# A nanobody interface with a Neisseria MoaD/ThiS family protein

The target was a MoaD/ThiS family protein from Neisseria, with the sequence: MITILYFGVLKQQLNTEREEINWSGGTGSELLALLNSRGGEWAQYLNTQYIFRLVINKKISSWNDIIPDNAEVGFLPPVTGG

The starting nanobody, numbered sequentially along its chain, was: QVQLQESGGGLVQAGGSLRLSCTTSGLEGPLVAGSWFRQAPGEEREFVGAIVVSSGTTDYADSVKGRFTISRDNAKNTFYLQMNSLKTEDTAVYYCAAIGLSPRDPGELQKYWGQGTQVTVSS

The two are predicted to dock like this:
């Protein structure tokens, strides 16, 4: 089980601030693929090539980094003034 | 050229079972996730479930939890949808989808769709 946090415009567009999912380990790219597999708003807003930052346990991370079980994972949109 | 081939659709009575298969070929990078969608006449395509190929982690729509199971056979480049306790409401065209990674950009996802296979559940 991992906790996923959505920040900024992602929270608003997905109408979701946080969720818990079953997770057996894997990379940030694999989590992104799982969430994108839902289609709809998930594929529309979590399907960017270069503007998200991935945060694992409060550390800015890369898409190849392993997300362990019980992790807290954040998806951050690009930060702009406001 | 990437191809996804669904099989296993057909006609079944309510309460019955079917197993759909999706075989992938032609991907240049690794397959990361496989998923199933369905679309009934006059409706939008609906998520059914997905599997992360490496770990076997699955996610399902609430409407199918406990009745449908996704599995994979990585040696055959195939993932499956086992549908049990079928209801007439499950009648739809079922599509598989595959998500791969770009070999050069691990944050870039590549999506591919199958052609669909009809599942009809009669009462």
């Amino acid at each position: 089980m991992i906790t996923i946090l959505y920040f900024g415009v992602l929270k608003q567009q997905l109408n979701t601030e946080r969720e818990e999912i079953n997770w057996s380990g894997g990379t940030g790219s694999e989590l992104l693929a799982l969430l994108n597999s839902r289609g709809g708003e998930w594929a529309q807003y979590l399907n960017t090539q270069y503007i998200f930052r991935l945060v694992i346990n409060k550390k800015i991370s890369s898409w190849n980094d392993i997300i362990p079980d019980n992790a807290e994972v954040g998806f951050l949109p690009p930060v702009t003034g406001g | 050229q990437v191809q996804l081939q669904e099989s296993g659709g057909g006609l079944v009575q309510a309460g019955g079972s079917l197993r759909l298969s999706c075989t992938t070929s032609g991907l240049e990078g690794p397959l990361v996730a496989g998923s199933w969608f369905r679309q009934a006449p006059g409706e939008e395509r609906e998520f059914v479930g997905a599997i992360v190929v490496s770990s076997g982690t699955t996610d399902y729509a609430d409407s199918v939890k406990g009745r449908f199971t996704i599995s994979r056979d990585n040696a055959k480049n195939t993932f499956y949808l086992q549908m049990n306790s079928l209801k007439t409401e499950d009648t739809a065209v079922y599509y598989c989808a595959a998500i791969g990674l770009s070999p050069r950009d691990p944050g870039e996802l590549q999506k591919y769709w199958g052609q669909g296979t009809q599942v009809t559940v009669s009462s």

All structures and binding changes described here were computational predictions rather than experimental observations.

## CDR3 and its neighbouring loops against the target helix

The first mutant carried valine in place of Gly107 and isoleucine in place of Leu109, both in CDR3. It was predicted to bind about as well as the starting nanobody, which remained the working design. Valine rested against target Leu32, Thr48 and Trp63, which glycine had only grazed, while isoleucine kept target Asn36 but lost Leu32 and Ala33. The gain and loss of hydrophobic contact may have cancelled.

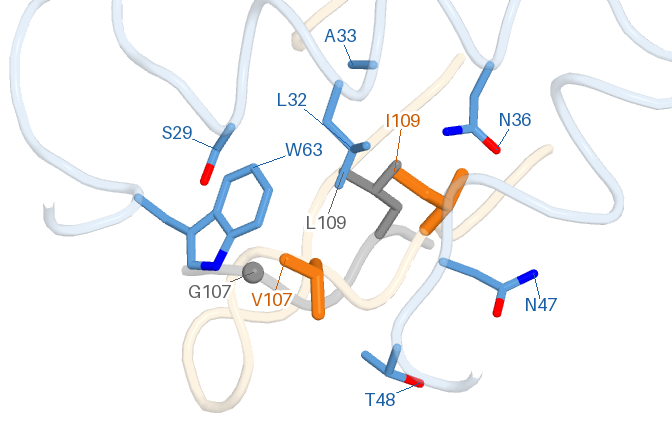
Valine in place of Gly107 and isoleucine in place of Leu109 near target Leu32, Asn36 and Trp63, with old side chains gray, new ones orange and target residues blue. Dashes in these pictures mark polar contacts in a single prediction; the text goes by what most predictions agree on, which may be fewer bonds.

Phenylalanine in place of Ala33 (CDR1), serine in place of Ala50 and isoleucine in place of Val52 (CDR2), and tyrosine in place of Gly107 (CDR3) were together predicted to harm binding. The mutant could not be placed reliably, leaving its contacts unknown. All four original residues had lain near the target helix spanning Ser29 to Arg38, where the added rings may have lacked room.

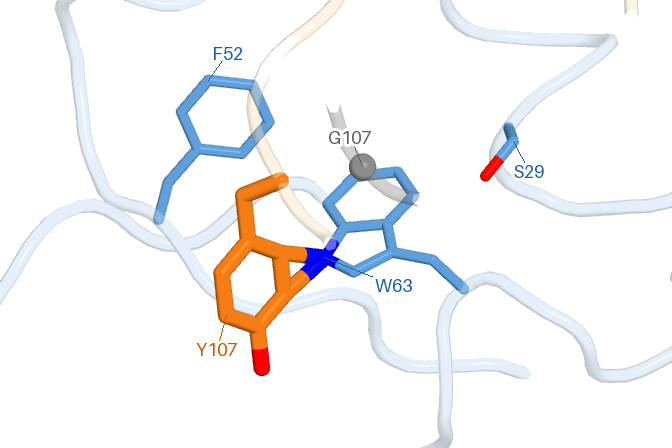
Tyrosine in place of Gly107, with target Ser29, Phe52 and Trp63.

Glutamate in place of binder Ala33, with threonine in place of Ser55 in CDR2, was strongly unfavorable for modelled binding. The original residues had lightly touched the target, alanine at Ala33 and Ser37, serine at Ser24 and Gly25. No dependable complex emerged, but a carboxylate partly buried near target Glu30 could have been costly.

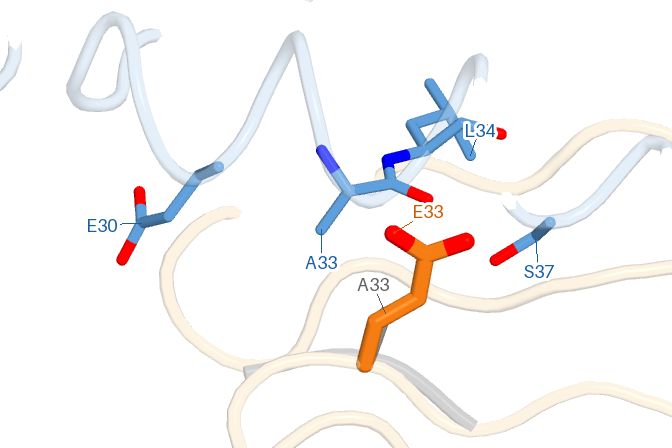
Glutamate in place of binder Ala33, overlaid on the working design's pose beside target Glu30, Ala33, Leu34 and Ser37.

## CDR2 opposite Glu30, Leu34 and Arg38 of the target

The mutant with lysine in place of Ser54 and phenylalanine in place of Asp59 was a worse predicted binder than the working design. Ser54 had hydrogen-bonded to target Glu30, and Asp59 had formed a salt bridge with target Arg38. The new arrangement was uncertain, but losing that bridge plausibly outweighed any attraction between lysine and glutamate.

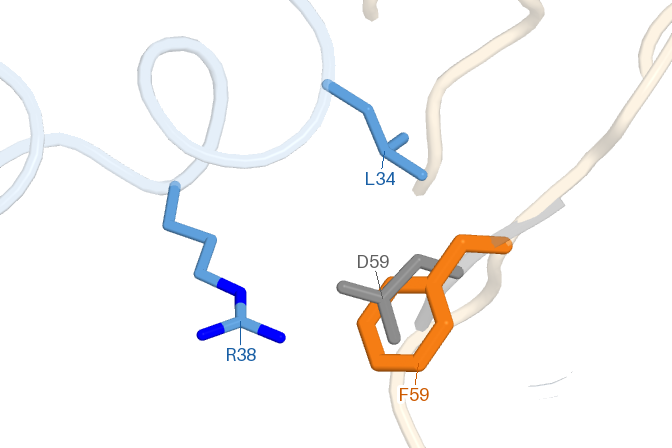
Phenylalanine in place of Asp59, with target Leu34 and Arg38.

For predicted binding, tryptophan in place of Val52 was very harmful on its own. Valine had fitted against target Glu30 and Leu34, one helical turn apart. The mutant found no convincing position, suggesting that the indole ring was too large for the space between loop and helix.

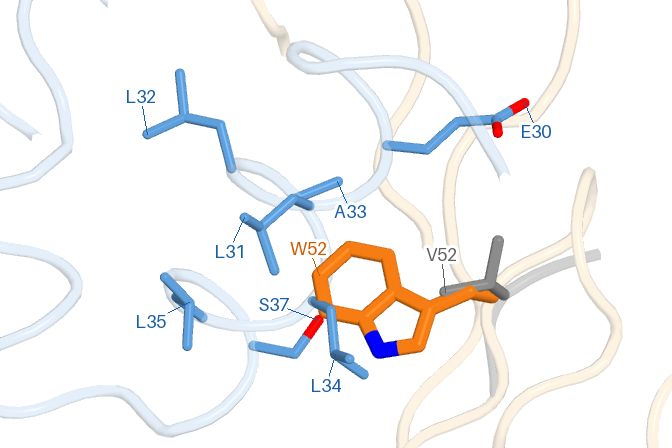
Tryptophan in place of Val52, overlaid on the working design's pose beside target Glu30, Ala33 and Leu34.

Leucine in place of Val52, with arginine in place of Ser54, was favorable for computed binding, and this mutant became the working design. Leucine retained target Glu30 and Leu34 and also reached Trp23, while arginine turned the hydrogen bond with Glu30 into a salt bridge. Elsewhere, binder Pro106 met target Trp63, and binder Lys111 gained a hydrogen bond to target Asn36. Both the longer aliphatic reach and the charge pairing could have contributed, but neither was tested alone.

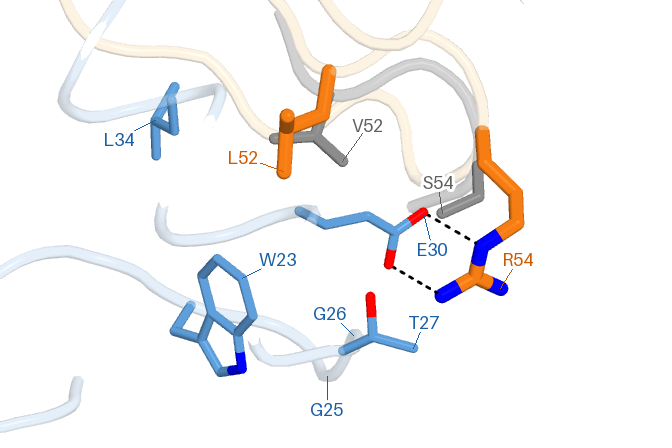
Leucine in place of Val52 and arginine in place of Ser54, with target Trp23, Glu30 and Leu34.

## The CDR2 and CDR3 flanks of the interface

The next mutant combined arginine in place of Asp59 with three CDR3 mutations: asparagine in place of Leu101, alanine in place of Gly107 and methionine in place of Leu109. It was predicted to bind far worse than the working design, and its placement was unresolved. Arginine would have set a positive charge opposite target Arg38, where the salt bridge had been. Replacing the leucines may also have disturbed contacts with target Ser29, Leu32, Ala33 and Asn36.

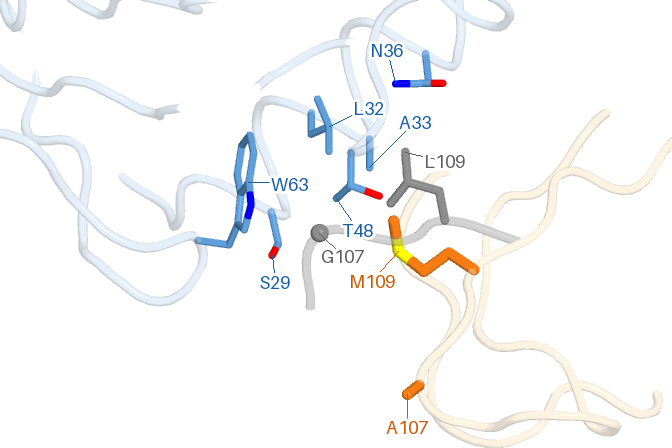
Methionine in place of Leu109 and alanine in place of Gly107, overlaid on the working design's pose near target Leu32, Asn36 and Trp63.

Proline in place of Ser55 and aspartate in place of Gly107 did severe harm to modelled binding. Serine had skimmed target Ser24 and Gly25, and glycine had lain near target Ser29, Leu32, Thr48 and Trp63. Without a trustworthy structure the cause remained open: proline may have distorted CDR2, or aspartate may have been poorly solvated beside the target's leucine and tryptophan.

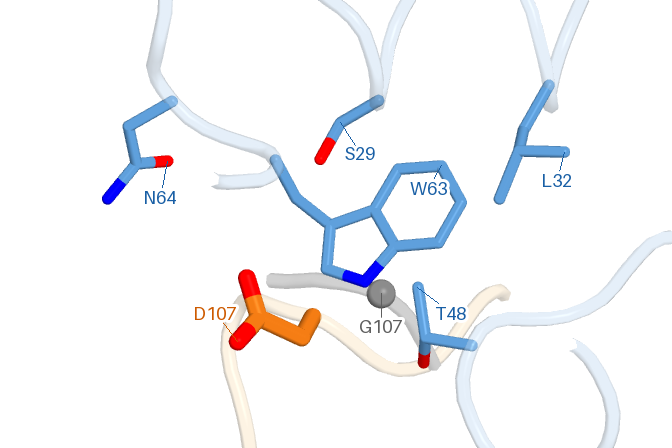
Aspartate in place of Gly107, with target Ser29, Leu32, Thr48 and Trp63.

Threonine in place of Leu101 was essentially neutral for predicted binding and was not retained. Leucine had leaned against target Ser29, which the shorter threonine scarcely reached. That particular contact therefore seemed to contribute little.

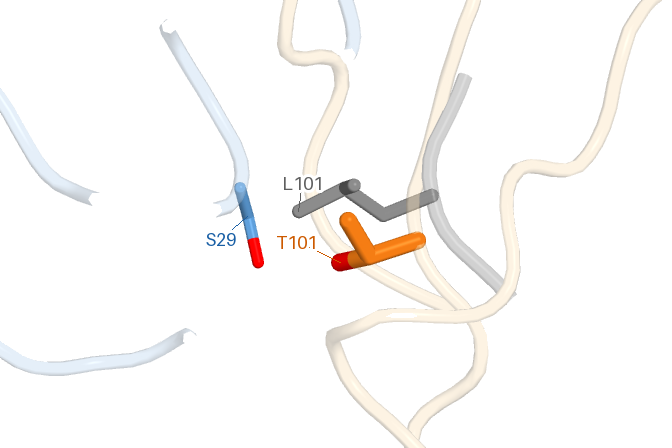
Threonine in place of Leu101, with target Ser29.

With asparagine in place of Ala50 and isoleucine in place of Leu52, the nanobody was a poorer predicted binder than the working design. Asparagine hydrogen-bonded to target Ser37, which alanine had only brushed, but isoleucine lost target Trp23 and Glu30 and kept only Leu34. Branching nearer the backbone may have spoiled the fit at position 52, although the larger residue at 50 could also have been responsible.

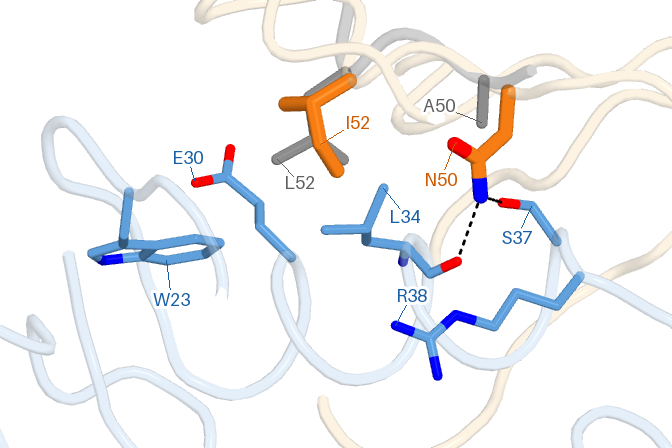
Isoleucine in place of Leu52 and asparagine in place of Ala50, with target Trp23, Glu30, Leu34 and Ser37.

Proline in place of Gly107 was beneficial for computed binding and entered the working design. Where glycine had made only glancing contacts, the proline backbone hydrogen-bonded to target Gln49 and Tyr50. Binder Pro106 lost its contacts with target Ser29, Trp63 and Asn64, while binder Ser55 and Thr57 gained contacts with target Ser24. Because proline restricts a backbone that glycine leaves flexible, it may have held CDR3 in a shape suited to this surface.

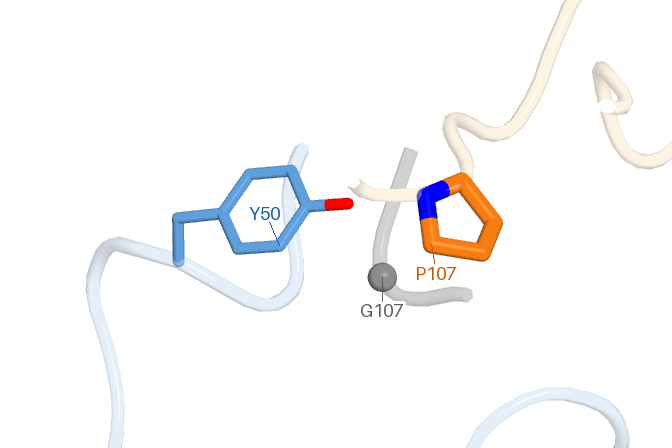
Proline in place of Gly107 near target Tyr50, with the unmutated binder overlaid on the mutant's pose.

## The central contacts along the helix

Threonine in place of Val32 in CDR1, together with phenylalanine in place of Leu52, was highly unfavorable for predicted binding. Valine had covered target Glu30 and Ala33, next to the leucine's site at target Trp23 and Leu34. The mutant's geometry was unreliable. Crowding by the ring would agree with the earlier tryptophan result, though threonine also brought a hydroxyl into a largely nonpolar contact.

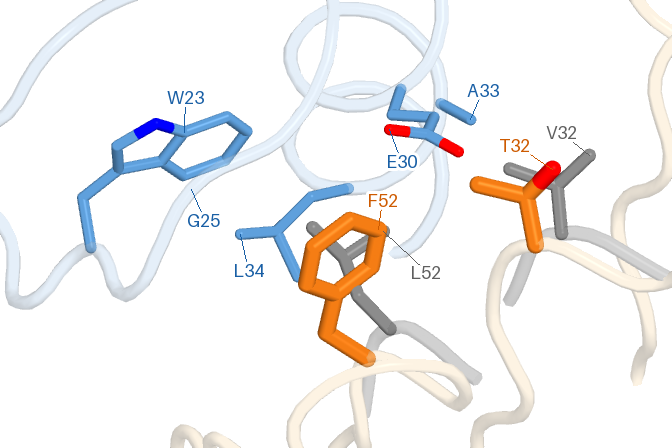
Phenylalanine in place of Leu52 and threonine in place of Val32, with target Trp23, Glu30, Ala33 and Leu34.

The mutant bearing isoleucine in place of Thr57 (CDR2) and tyrosine in place of Ile99 (CDR3) was expected to be a far worse binder than the working design. Threonine had rested on target Trp23 and hydrogen-bonded to the Ser24 backbone, while Ile99 had lain across target Ala33, Asn36 and Ser37. No credible complex was obtained, perhaps because the threonine hydroxyl was lost or because tyrosine crowded the helix.

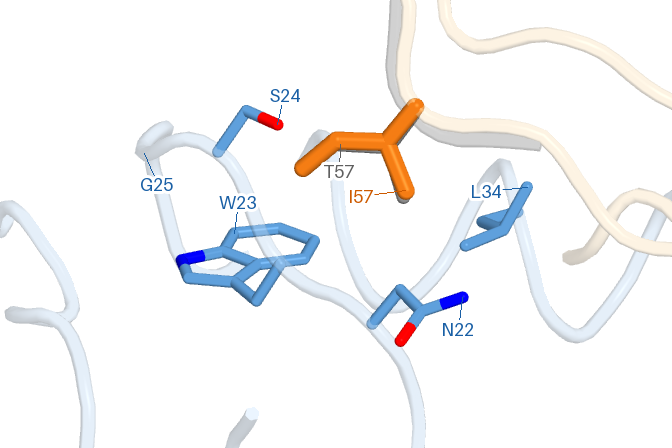
Isoleucine in place of Thr57, overlaid on the working design's pose beside target Trp23 and Ser24.

## The loops around the rim

Threonine in place of Glu28 in CDR1 and methionine in place of Leu101 benefited modelled binding, and both were carried forward. Leu101 had by then lost steady contact with the target, whereas the flexible methionine reached target Ser29, and binder Pro106 regained target Trp63. Position 28 made no lasting contact in either form, although an effect of removing its charge could not be excluded.

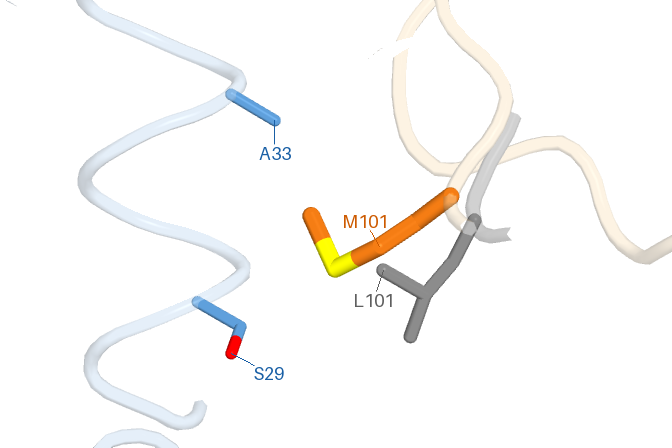
Methionine in place of Leu101, with target Ser29 and Ala33.

Leucine in place of Gly29 (CDR1), methionine in place of Val53 (CDR2), and aspartate in place of Ser102 and asparagine in place of Asp105 (CDR3) were jointly favorable for predicted binding. All four joined the working design. Asp105 had grazed target Trp63, and none of the new residues touched the target consistently, so the contacts did not explain the gain.

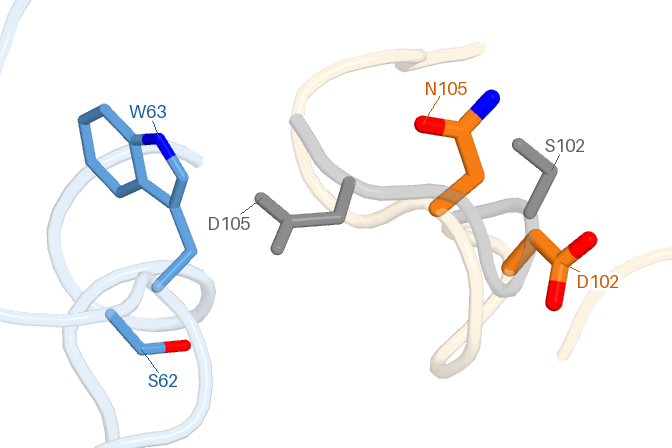
Asparagine in place of Asp105 and aspartate in place of Ser102, with target Ser62 and Trp63.

A CDR3 mutant with aspartate in place of Arg104 and arginine in place of Lys111 was computed to bind about as well as the working design, which was kept. Aspartate came marginally within reach of target Asn64. The new arginine hydrogen-bonded to the backbone of target Asn36, which lysine by then only skirted. Such a peripheral bond may have offered little over bonding to water.

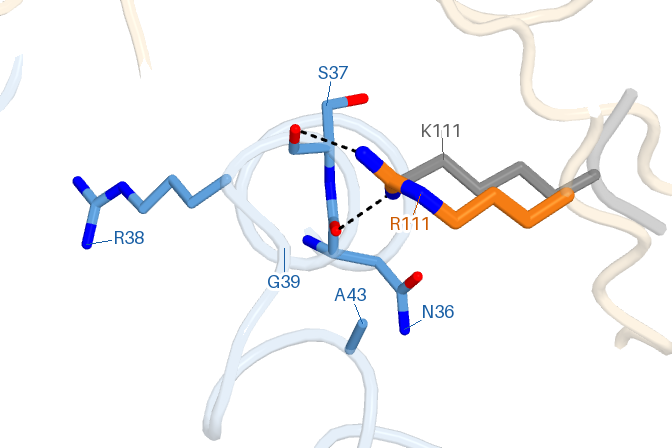
Arginine in place of Lys111, with target Asn36, Ser37 and Gly39.

Tested alone, aspartate in place of Arg104 was inconsequential for predicted binding and was not adopted. Neither side chain held a stable contact with the target, which probably explained why even a charge reversal was tolerated.

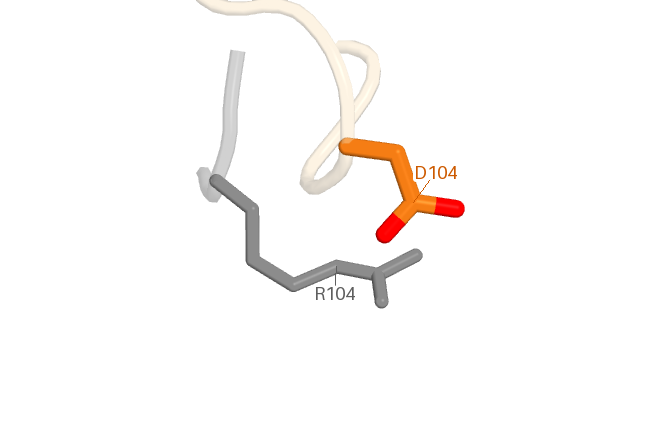
Aspartate in place of Arg104, with the unmutated binder overlaid on the mutant's pose and no target residue near enough to draw.

## The helix-facing core and the outlying CDR3 positions

Methionine in place of Val32 and threonine in place of Ser35 (CDR1), with phenylalanine in place of Leu52 and asparagine in place of Arg54 (CDR2), were strongly unfavorable for computed binding. No binding mode could be assigned with confidence. Ser35 had only brushed target Ser37, but the other three residues had all engaged target Glu30. Losing the salt bridge while enlarging two closely fitted side chains offered a likely explanation.

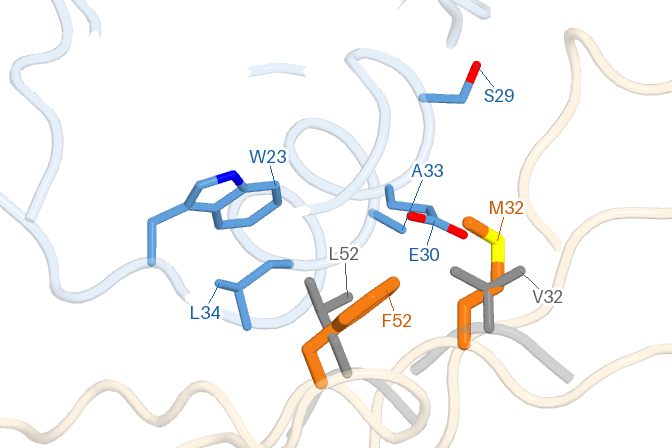
Phenylalanine in place of Leu52 and methionine in place of Val32, with target Trp23, Glu30, Ala33 and Leu34.

The mutant with leucine in place of Gly100 and phenylalanine in place of Gln110, both in CDR3, was a better predicted binder than the working design and replaced it. Neither position made persistent contact with the target before or after mutation. The larger hydrophobic residues might have supported the loop internally, but the interface contacts gave no explanation.

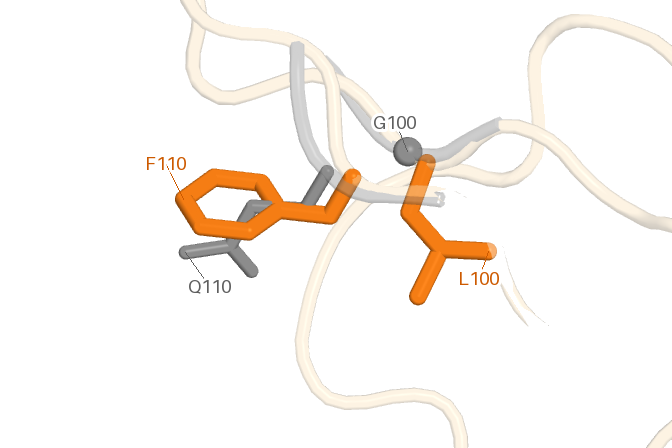
Leucine in place of Gly100 and phenylalanine in place of Gln110, with no target residue near enough to draw.

## The interface as a whole

This mutant was the best design overall, predicted to bind far better than the starting nanobody through a confidently modelled interface. Its sequence was: QVQLQESGGGLVQAGGSLRLSCTTSGLTLPLVAGSWFRQAPGEEREFVGAILMRSGTTDYADSVKGRFTISRDNAKNTFYLQMNSLKTEDTAVYYCAAILMDPRNPPELFKYWGQGTQVTVSS

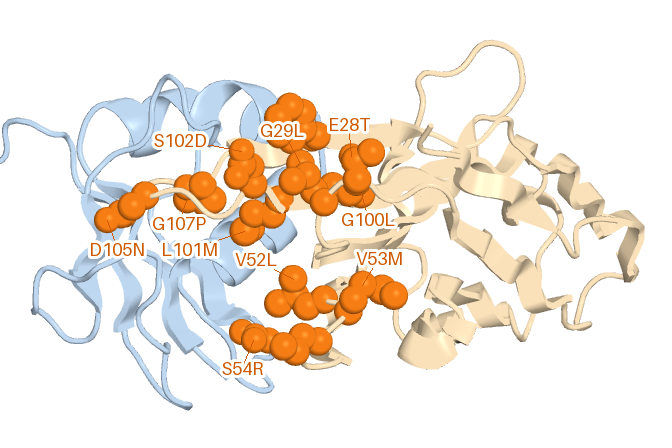
The whole final complex, with the target pale blue, the binder pale orange and side chains that differ from the start as orange spheres.

The predictions favored a binder that covered the target helix with aliphatic side chains. Binder Val32, Ile99 and Leu109 converged on target Ala33, and binder Leu52 spanned target Trp23, Glu30 and Leu34, while framework Phe37 and Phe47 lay against target Arg38. Complementary charges flanked this patch, with binder Arg54 opposite target Glu30 and binder Asp59 opposite target Arg38. The binder's small polar Ser55 and Thr57 hydrogen-bonded to the target backbone at Gly25 and Ser24, respectively.

In CDR3, the predictions favored proline at 107, the only improvement isolated as a single mutation. In the final complex it sat against target Ser29, Leu32 and Trp63, with binder Met101 also meeting Ser29 and binder Pro106 meeting Trp63. Further gains came from grouped, mostly hydrophobic mutations outside the direct contacts, for reasons that remained unclear.

The clearest thing to avoid was an aromatic ring at binder position 52. Less certainly, because the mutations came in combination, the predictions disfavored removing either salt bridge, placing acidic residues at binder positions 33 or 107, and adding bulk at positions 32, 33 or 99, where compact nonpolar side chains appeared to suit the target helix.